The target was phosphoenolpyruvate--glycerone phosphotransferase from Streptomyces.

Target sequence: MTPLVGIVLVSHSAEIALGVKSLVEQLGCGRVVVATAGGTDDGRMGTSYSGVLDALRTADAGAGVLVLPDLGSSVLTARLVLEDHPGTHAVMADAPFVEGAVAATVTAASGADLSTVVKEAEEARHISKF

Starting minibinder sequence: MRRPSRREADEMERKVERLMAEVENPVEVFALRVIRKQIRSSNPEIMRGAFELAEEYRERFRERERERERERER

Modelled complex:
Amino acid sequence: MTPLVGIVLVSHSAEIALGVKSLVEQLGCGRVVVATAGGTDDGRMGTSYSGVLDALRTADAGAGVLVLPDLGSSVLTARLVLEDHPGTHAVMADAPFVEGAVAATVTAASGADLSTVVKEAEEARHISKF
Amino acid sequence: MRRPSRREADEMERKVERLMAEVENPVEVFALRVIRKQIRSSNPEIMRGAFELAEEYRERFRERERERERERER
């Protein structure tokens, strides 16, 4: 089995992260690992450093991990985790949270490498809602 | 691996567009728009993967429709 790029969704809300995971994981046809980190360790709004690290380890199947944060505090926490673990094959994408997750999951399912998955997730910003 | 021809890409794009018109789930419609874009990718690995994925989405849709027909007949 050729490993596929994994996806980590990072949110200030556990419910937001799990909702987006539920939307996209069936789009990967059972082949793409989508992991989430959302909320603090005590269940409040915010982002857990250890939650992000655990999600990275869960999602990494050997082809790297796309990290997709929703808002500013999620970005900061994800950045710190990646800086503290430079051997992790992971890249944070600057992409719309929902649209980027869809594009990333579909692209990962097609067998694309990490740089391609990141590019396609970021390109989702150009898809018009109207 | 042989690169799909322009004709093959045109045909697959039309199949994806027909599926987009029939699928009710808007998240799946959005995913099909991504697949349609990738059918025209200059990267042959992305293009091949998009062809394979489009066929899988089409097969899953046909399976769902057959299941719905069985349920109506009961």

All structures and effects described here were computed rather than measured.

The first mutant, V27A+F30L, altered the binder's second helix, where Val27 lay against target Leu23 and Leu27, and Phe30 against target Glu99, Val102 and Ile127. It was expected to be a stronger binder and became the running best. Ala27 retained only target Leu23, while Leu30 kept all three partners. Leucine may have fitted that patch better, but this pair alone could not apportion the gain.

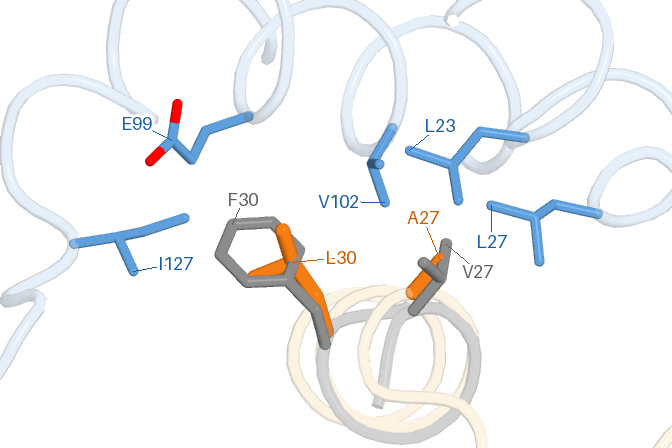
V27A+F30L beside target Leu23, Leu27, Glu99, Val102 and Ile127, with old side chains gray, new ones orange and target residues blue. In every panel, a dashed line is a polar contact in that particular model; the discussion ignores those that don't recur across predictions.

A27Q replaced the new alanine next to target Leu23. The edit was expected to reduce affinity sharply. Gln27 still reached that leucine, but a long polar side chain probably suited the nonpolar surface poorly.

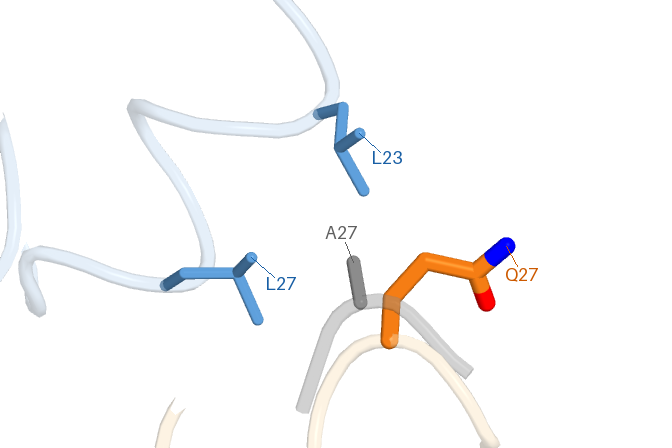
A27Q with target Leu23 and Leu27.

Q38L+Y57I changed binder Gln38, hydrogen-bonded to target Thr107, and third-helix Tyr57, which bonded to the backbone of target Leu27 and rested on that residue and Cys29. The pair was predicted to be tolerated, without gain, and was not kept. Leu38 lay against target Thr107, and Ile57 only grazed target Leu27. New links, including binder Asn25 to target Gln26 and binder Lys37 to target Glu123, may have offset the lost bonds.

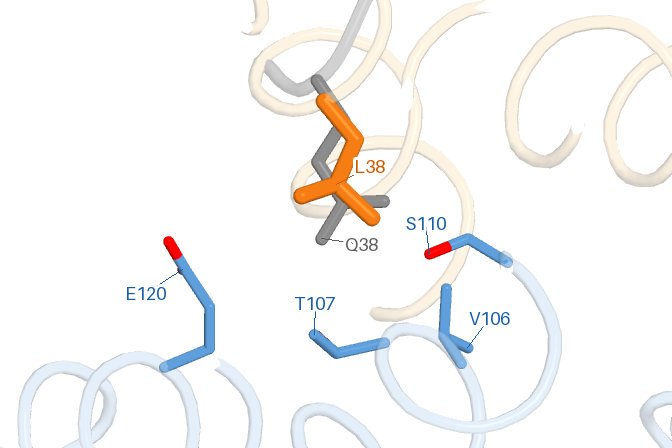
Q38L with target Val106, Thr107, Ser110 and Glu120.

K37A+Y57L replaced the same tyrosine along with binder Lys37, which formed a salt bridge with target Glu120. A weaker binder was expected. Neither new residue held a steady target contact, and binder Ile35, Leu53 and Glu56 lost some packing, so either edit could have been responsible.

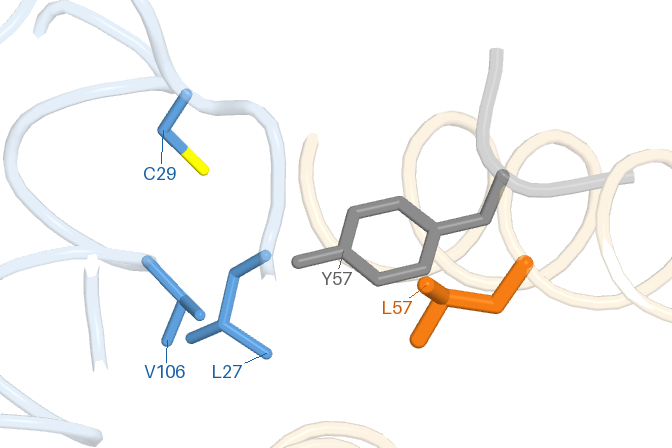
Y57L with target Leu27, Cys29 and Val106.

E28N altered a second-helix glutamate that merely brushed target Leu27. It was predicted to be severely damaging. Asn28 made the same marginal contact, leaving the result unexplained by the interface.

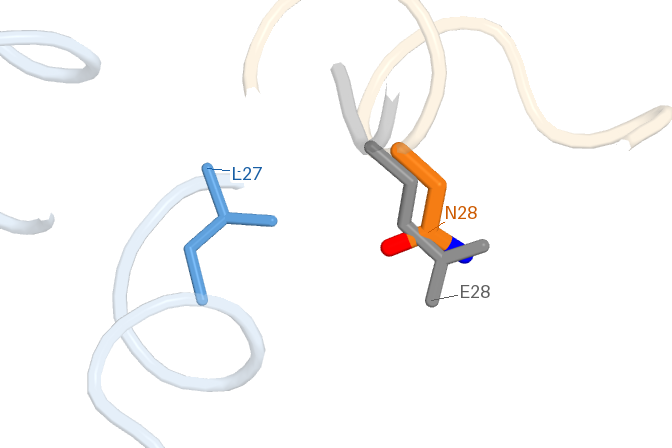
E28N beside target Leu27.

V34G removed a binder side chain seated on target Ala103 and Val106. Predicted affinity was essentially unchanged, and the running best kept valine. Gly34 scarcely reached target Val106 and binder Gln38 lost its bond to target Thr107, although new packing of binder Lys37 against target Glu120 perhaps compensated.

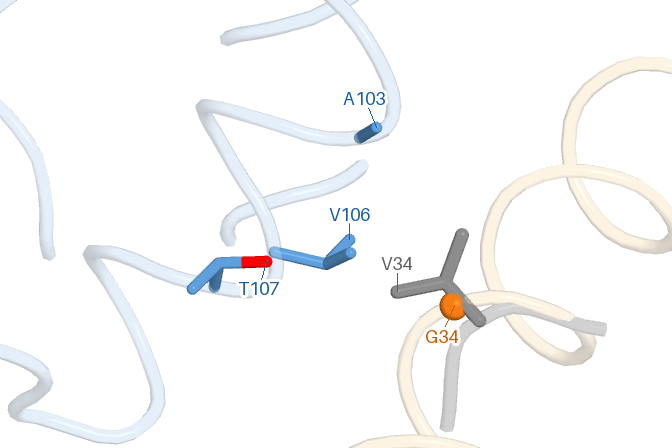
V34G with target Ala103, Val106 and Thr107.

L30F+Q38K restored phenylalanine where Leu30 met target Glu99, Val102 and Ile127, and replaced the glutamine bonded to target Thr107. The combination was expected to reduce affinity. Both positions kept those contacts, and salt bridges formed from Lys38 to target Glu120 and from binder Glu52 to target Arg31. The contacts therefore did not account for the decline.

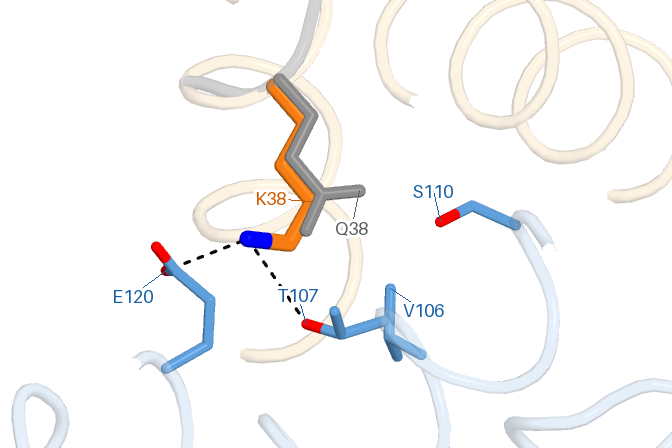
Q38K with target Thr107 and Glu120.

E28S+L53E changed the glutamate bordering target Leu27 and third-helix Leu53, which sat against target Val106, Ala109 and Ser110. This mutant was expected to be a far weaker binder. It could not be placed reliably on the target. A charge on that largely nonpolar patch was plausibly costly, although replacing binder Glu28 alone had already fared badly.

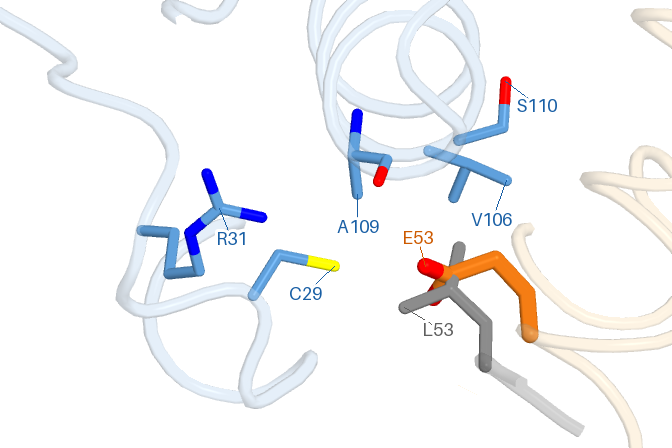
L53E with target Val106, Ala109 and Ser110.

In E28P+A50M, both original residues had only glancing contacts, Glu28 with target Leu27 and Ala50 with target Ser110. The edits were predicted to be highly damaging. No dependable binding arrangement emerged; proline may have disturbed the second helix, or methionine crowded the third.

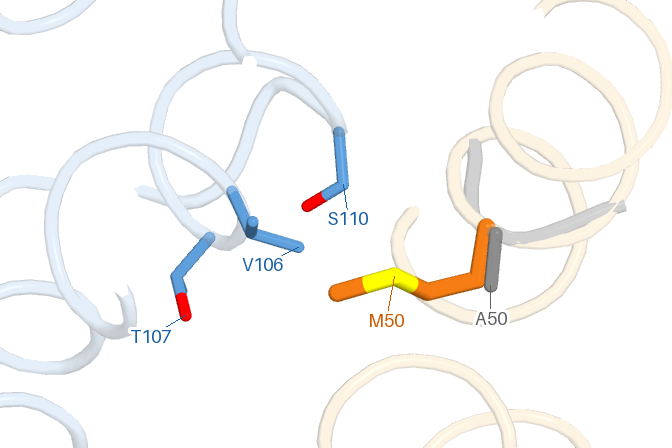
A50M with target Val106, Thr107 and Ser110.

L53H+R60F replaced the leucine on target Val106, Ala109 and Ser110, together with binder Arg60, which touched target Cys29 and bonded to the backbone of target Gln26. Affinity was expected to fall. His53 bonded to the backbone of target Leu27 while binder Tyr57 lost that bond, and Phe60 only leaned on target Gln26. Disruption of the existing backbone bonds was a possible cause.

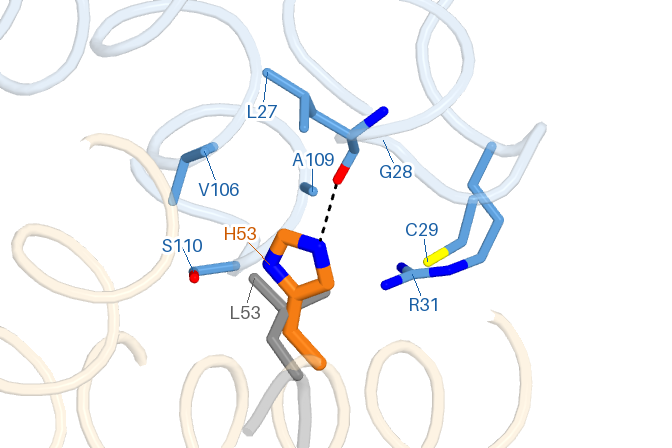
L53H with target Leu27, Val106 and Ala109.

E45R+R48H altered the third helix, where Glu45 hardly reached target Ser110 and Arg48 had no stable target partner. The pair was predicted to be advantageous and was carried forward. Arg45 lay against target Gly111 and bonded to its backbone, while binder Glu52 and Leu53 gained contacts with target Arg31. His48 made no steady contact, suggesting a larger role for arginine, though neither edit was introduced alone.

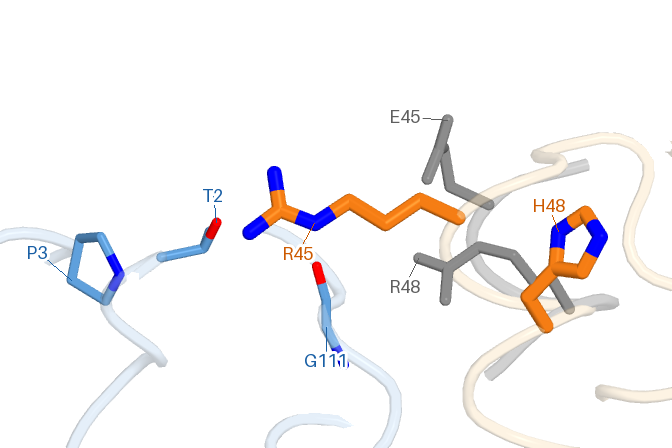
E45R+R48H with target Thr2, Pro3 and Gly111.

L30N exchanged the leucine against target Glu99, Val102 and Ile127 for a small amide. The mutant was expected to be a weaker binder. Asn30 only skimmed the latter two residues, consistent with a need for nonpolar bulk there.

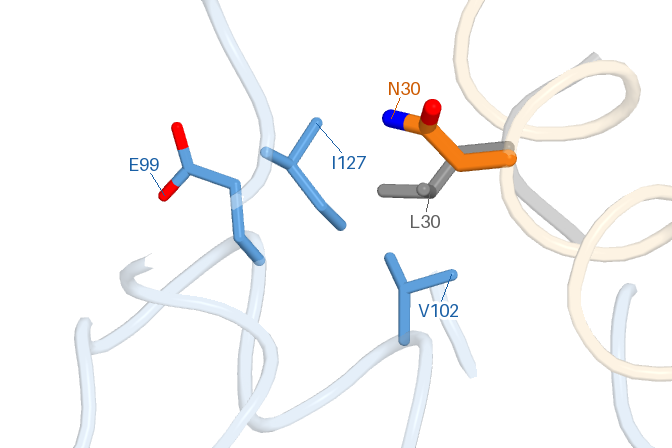
L30N with target Glu99, Val102 and Ile127.

A31V enlarged a second-helix alanine resting on target Leu27. A large loss of affinity was predicted. Val31 kept that contact, but binder Ile35, Gln38 and Glu52 lost interactions with target Val106, Ser110 and Arg31, respectively. The branched side chain probably wedged apart closely fitted surfaces.

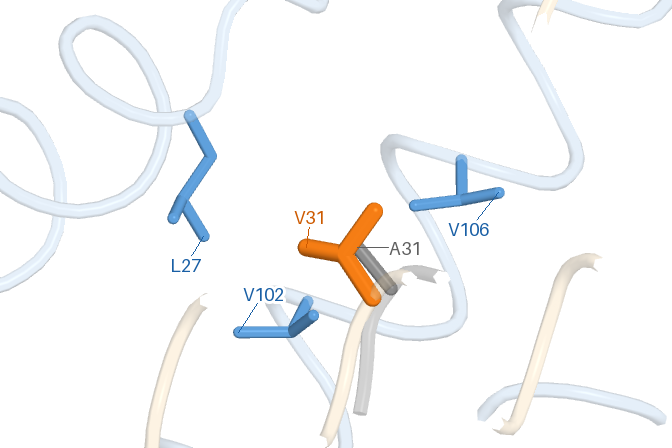
A31V with target Leu27, Val102 and Val106.

R45L replaced the arginine bonded to the backbone of target Gly111. It was expected to reduce affinity. Leu45 made only faint contact with target Ser110 and Gly111, supporting the inference that this loop favored a long hydrogen-bond donor.

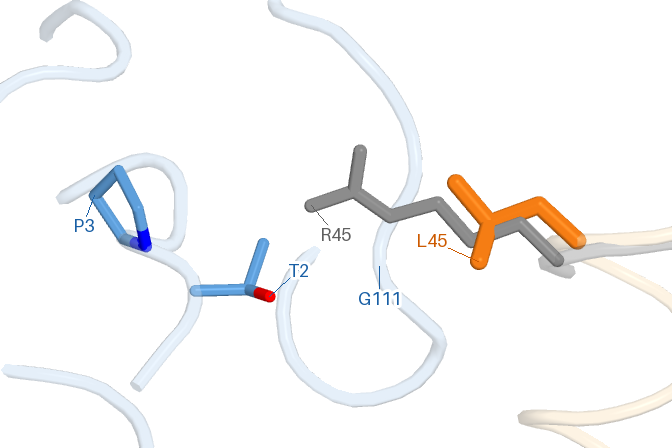
R45L with target Thr2, Pro3 and Gly111.

A27V returned the alanine beside target Leu23 to valine. The reversion was predicted to be neutral, and alanine stayed. Val27 regained target Leu27, while binder Leu53 lost target Arg31. Since either small residue served, F30L had probably supplied the first mutant's gain.

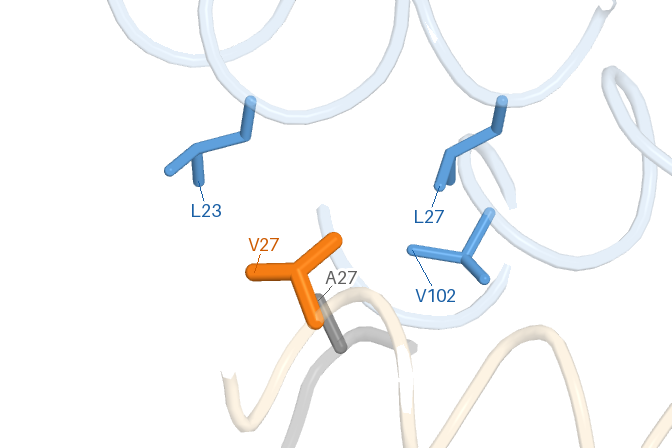
A27V with target Leu23, Leu27 and Val102.

A31V+E56D again enlarged the alanine on target Leu27 and also shortened binder Glu56, which touched target Cys29 and formed a salt bridge with target Arg31. A much weaker binder was expected. Its position on the target was uncertain, and the earlier result for A31V suggested that valine alone could explain the loss.

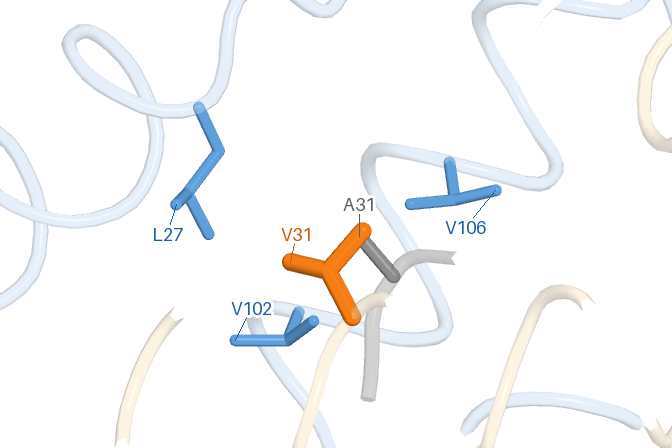
A31V beside target Leu27, Val102 and Val106.

A31G+E56D made the same glutamate edit but removed the methyl group touching target Leu27. It was predicted to be damaging. Asp56 preserved both interactions, whereas Gly31 lost the leucine and only grazed target Val102 and Val106. Lost packing or a less stable helix seemed likely, though a cost from aspartate could not be excluded.

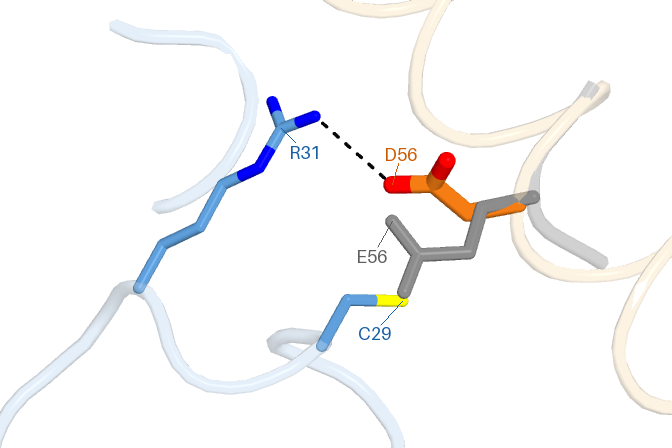
E56D with target Cys29 and Arg31.

R45E+L53Y reversed the charge of the arginine on target Gly111 and enlarged Leu53, by then against target Cys29, Arg31, Ala109 and Ser110. The edits were expected to reduce affinity greatly. Glu45 had no steady partner, and Tyr53 lay on target Val106 and Ala109 while bonding to the backbone of target Leu27. Loss of the loop bond and rearranged packing may both have contributed.

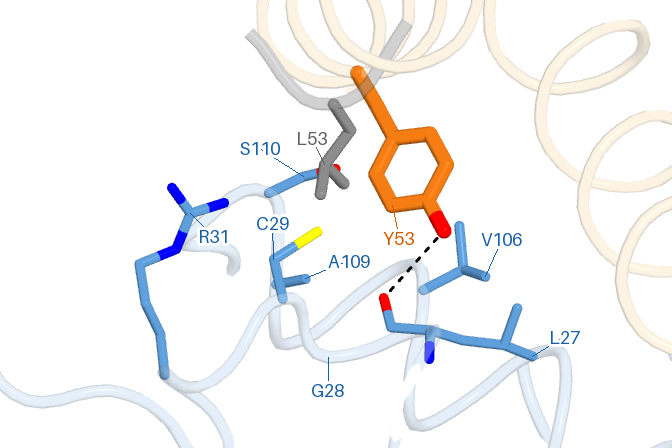
L53Y with target Leu27, Cys29, Arg31, Val106 and Ala109.

I46P replaced an isoleucine early in the third helix that touched target Ala112. It was expected to enhance affinity and entered the running best. Pro46 met target Ser110 as well as Ala112, and binder Val34, Lys37 and Gln38 gained packing against target Thr107, Glu120 and Ser110, respectively. Binder Gln38 lost its hydrogen bonds and Ala27 left target Leu23. Proline, often accommodated near a helix's start, may have allowed a closer fit that outweighed these losses.

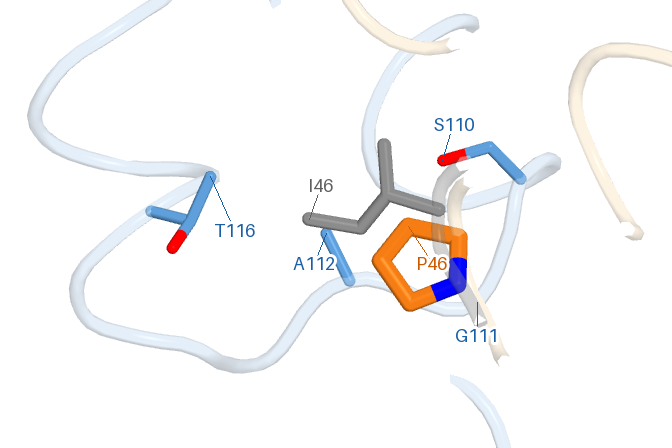
I46P with target Ser110, Gly111, Ala112 and Thr116.

The best design overall carried V27A+F30L+E45R+I46P+R48H. It was expected to be a far stronger binder than the starting design, and its interface was predicted with confidence.

Final sequence: MRRPSRREADEMERKVERLMAEVENPAEVLALRVIRKQIRSSNPRPMHGAFELAEEYRERFRERERERERERER

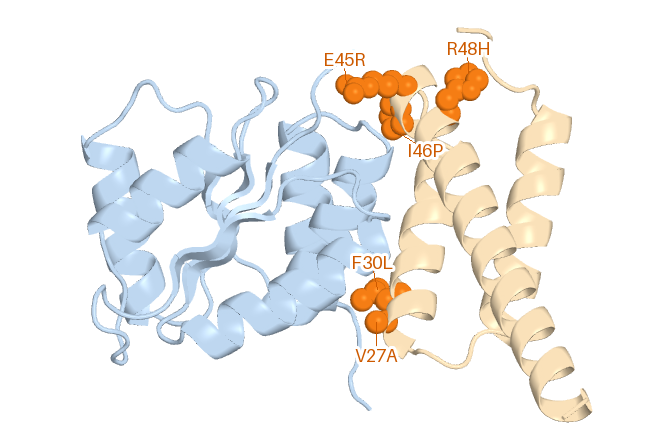
The whole final complex, with the target pale blue, the binder pale orange and side chains differing from the start as orange spheres.

Taken together, the predictions favored a compact nonpolar face on the binder's second helix: alanine or valine at 27, alanine at 31 against target Leu27, and leucine at 30 against target Val102 and Ile127. Binder Val34 and Ile35 covered target Val106, although glycine was tolerated at 34. On the third helix, they favored arginine at 45, which in the final complex bonded to the backbone of target Thr2 and Pro3, proline at 46, and leucine at 53. Salt bridges from binder Lys37 to target Glu120 and from binder Glu52 and Glu56 to target Arg31 accompanied backbone bonds from binder Tyr57 and Arg60, though none of these positions was tested alone.

The predictions argued against glutamine at binder position 27, asparagine at 30, valine at 31 and leucine at 45. Every mutant that replaced binder Glu28 or Leu53 was also expected to bind more weakly, the former for unclear reasons and the latter always alongside another edit.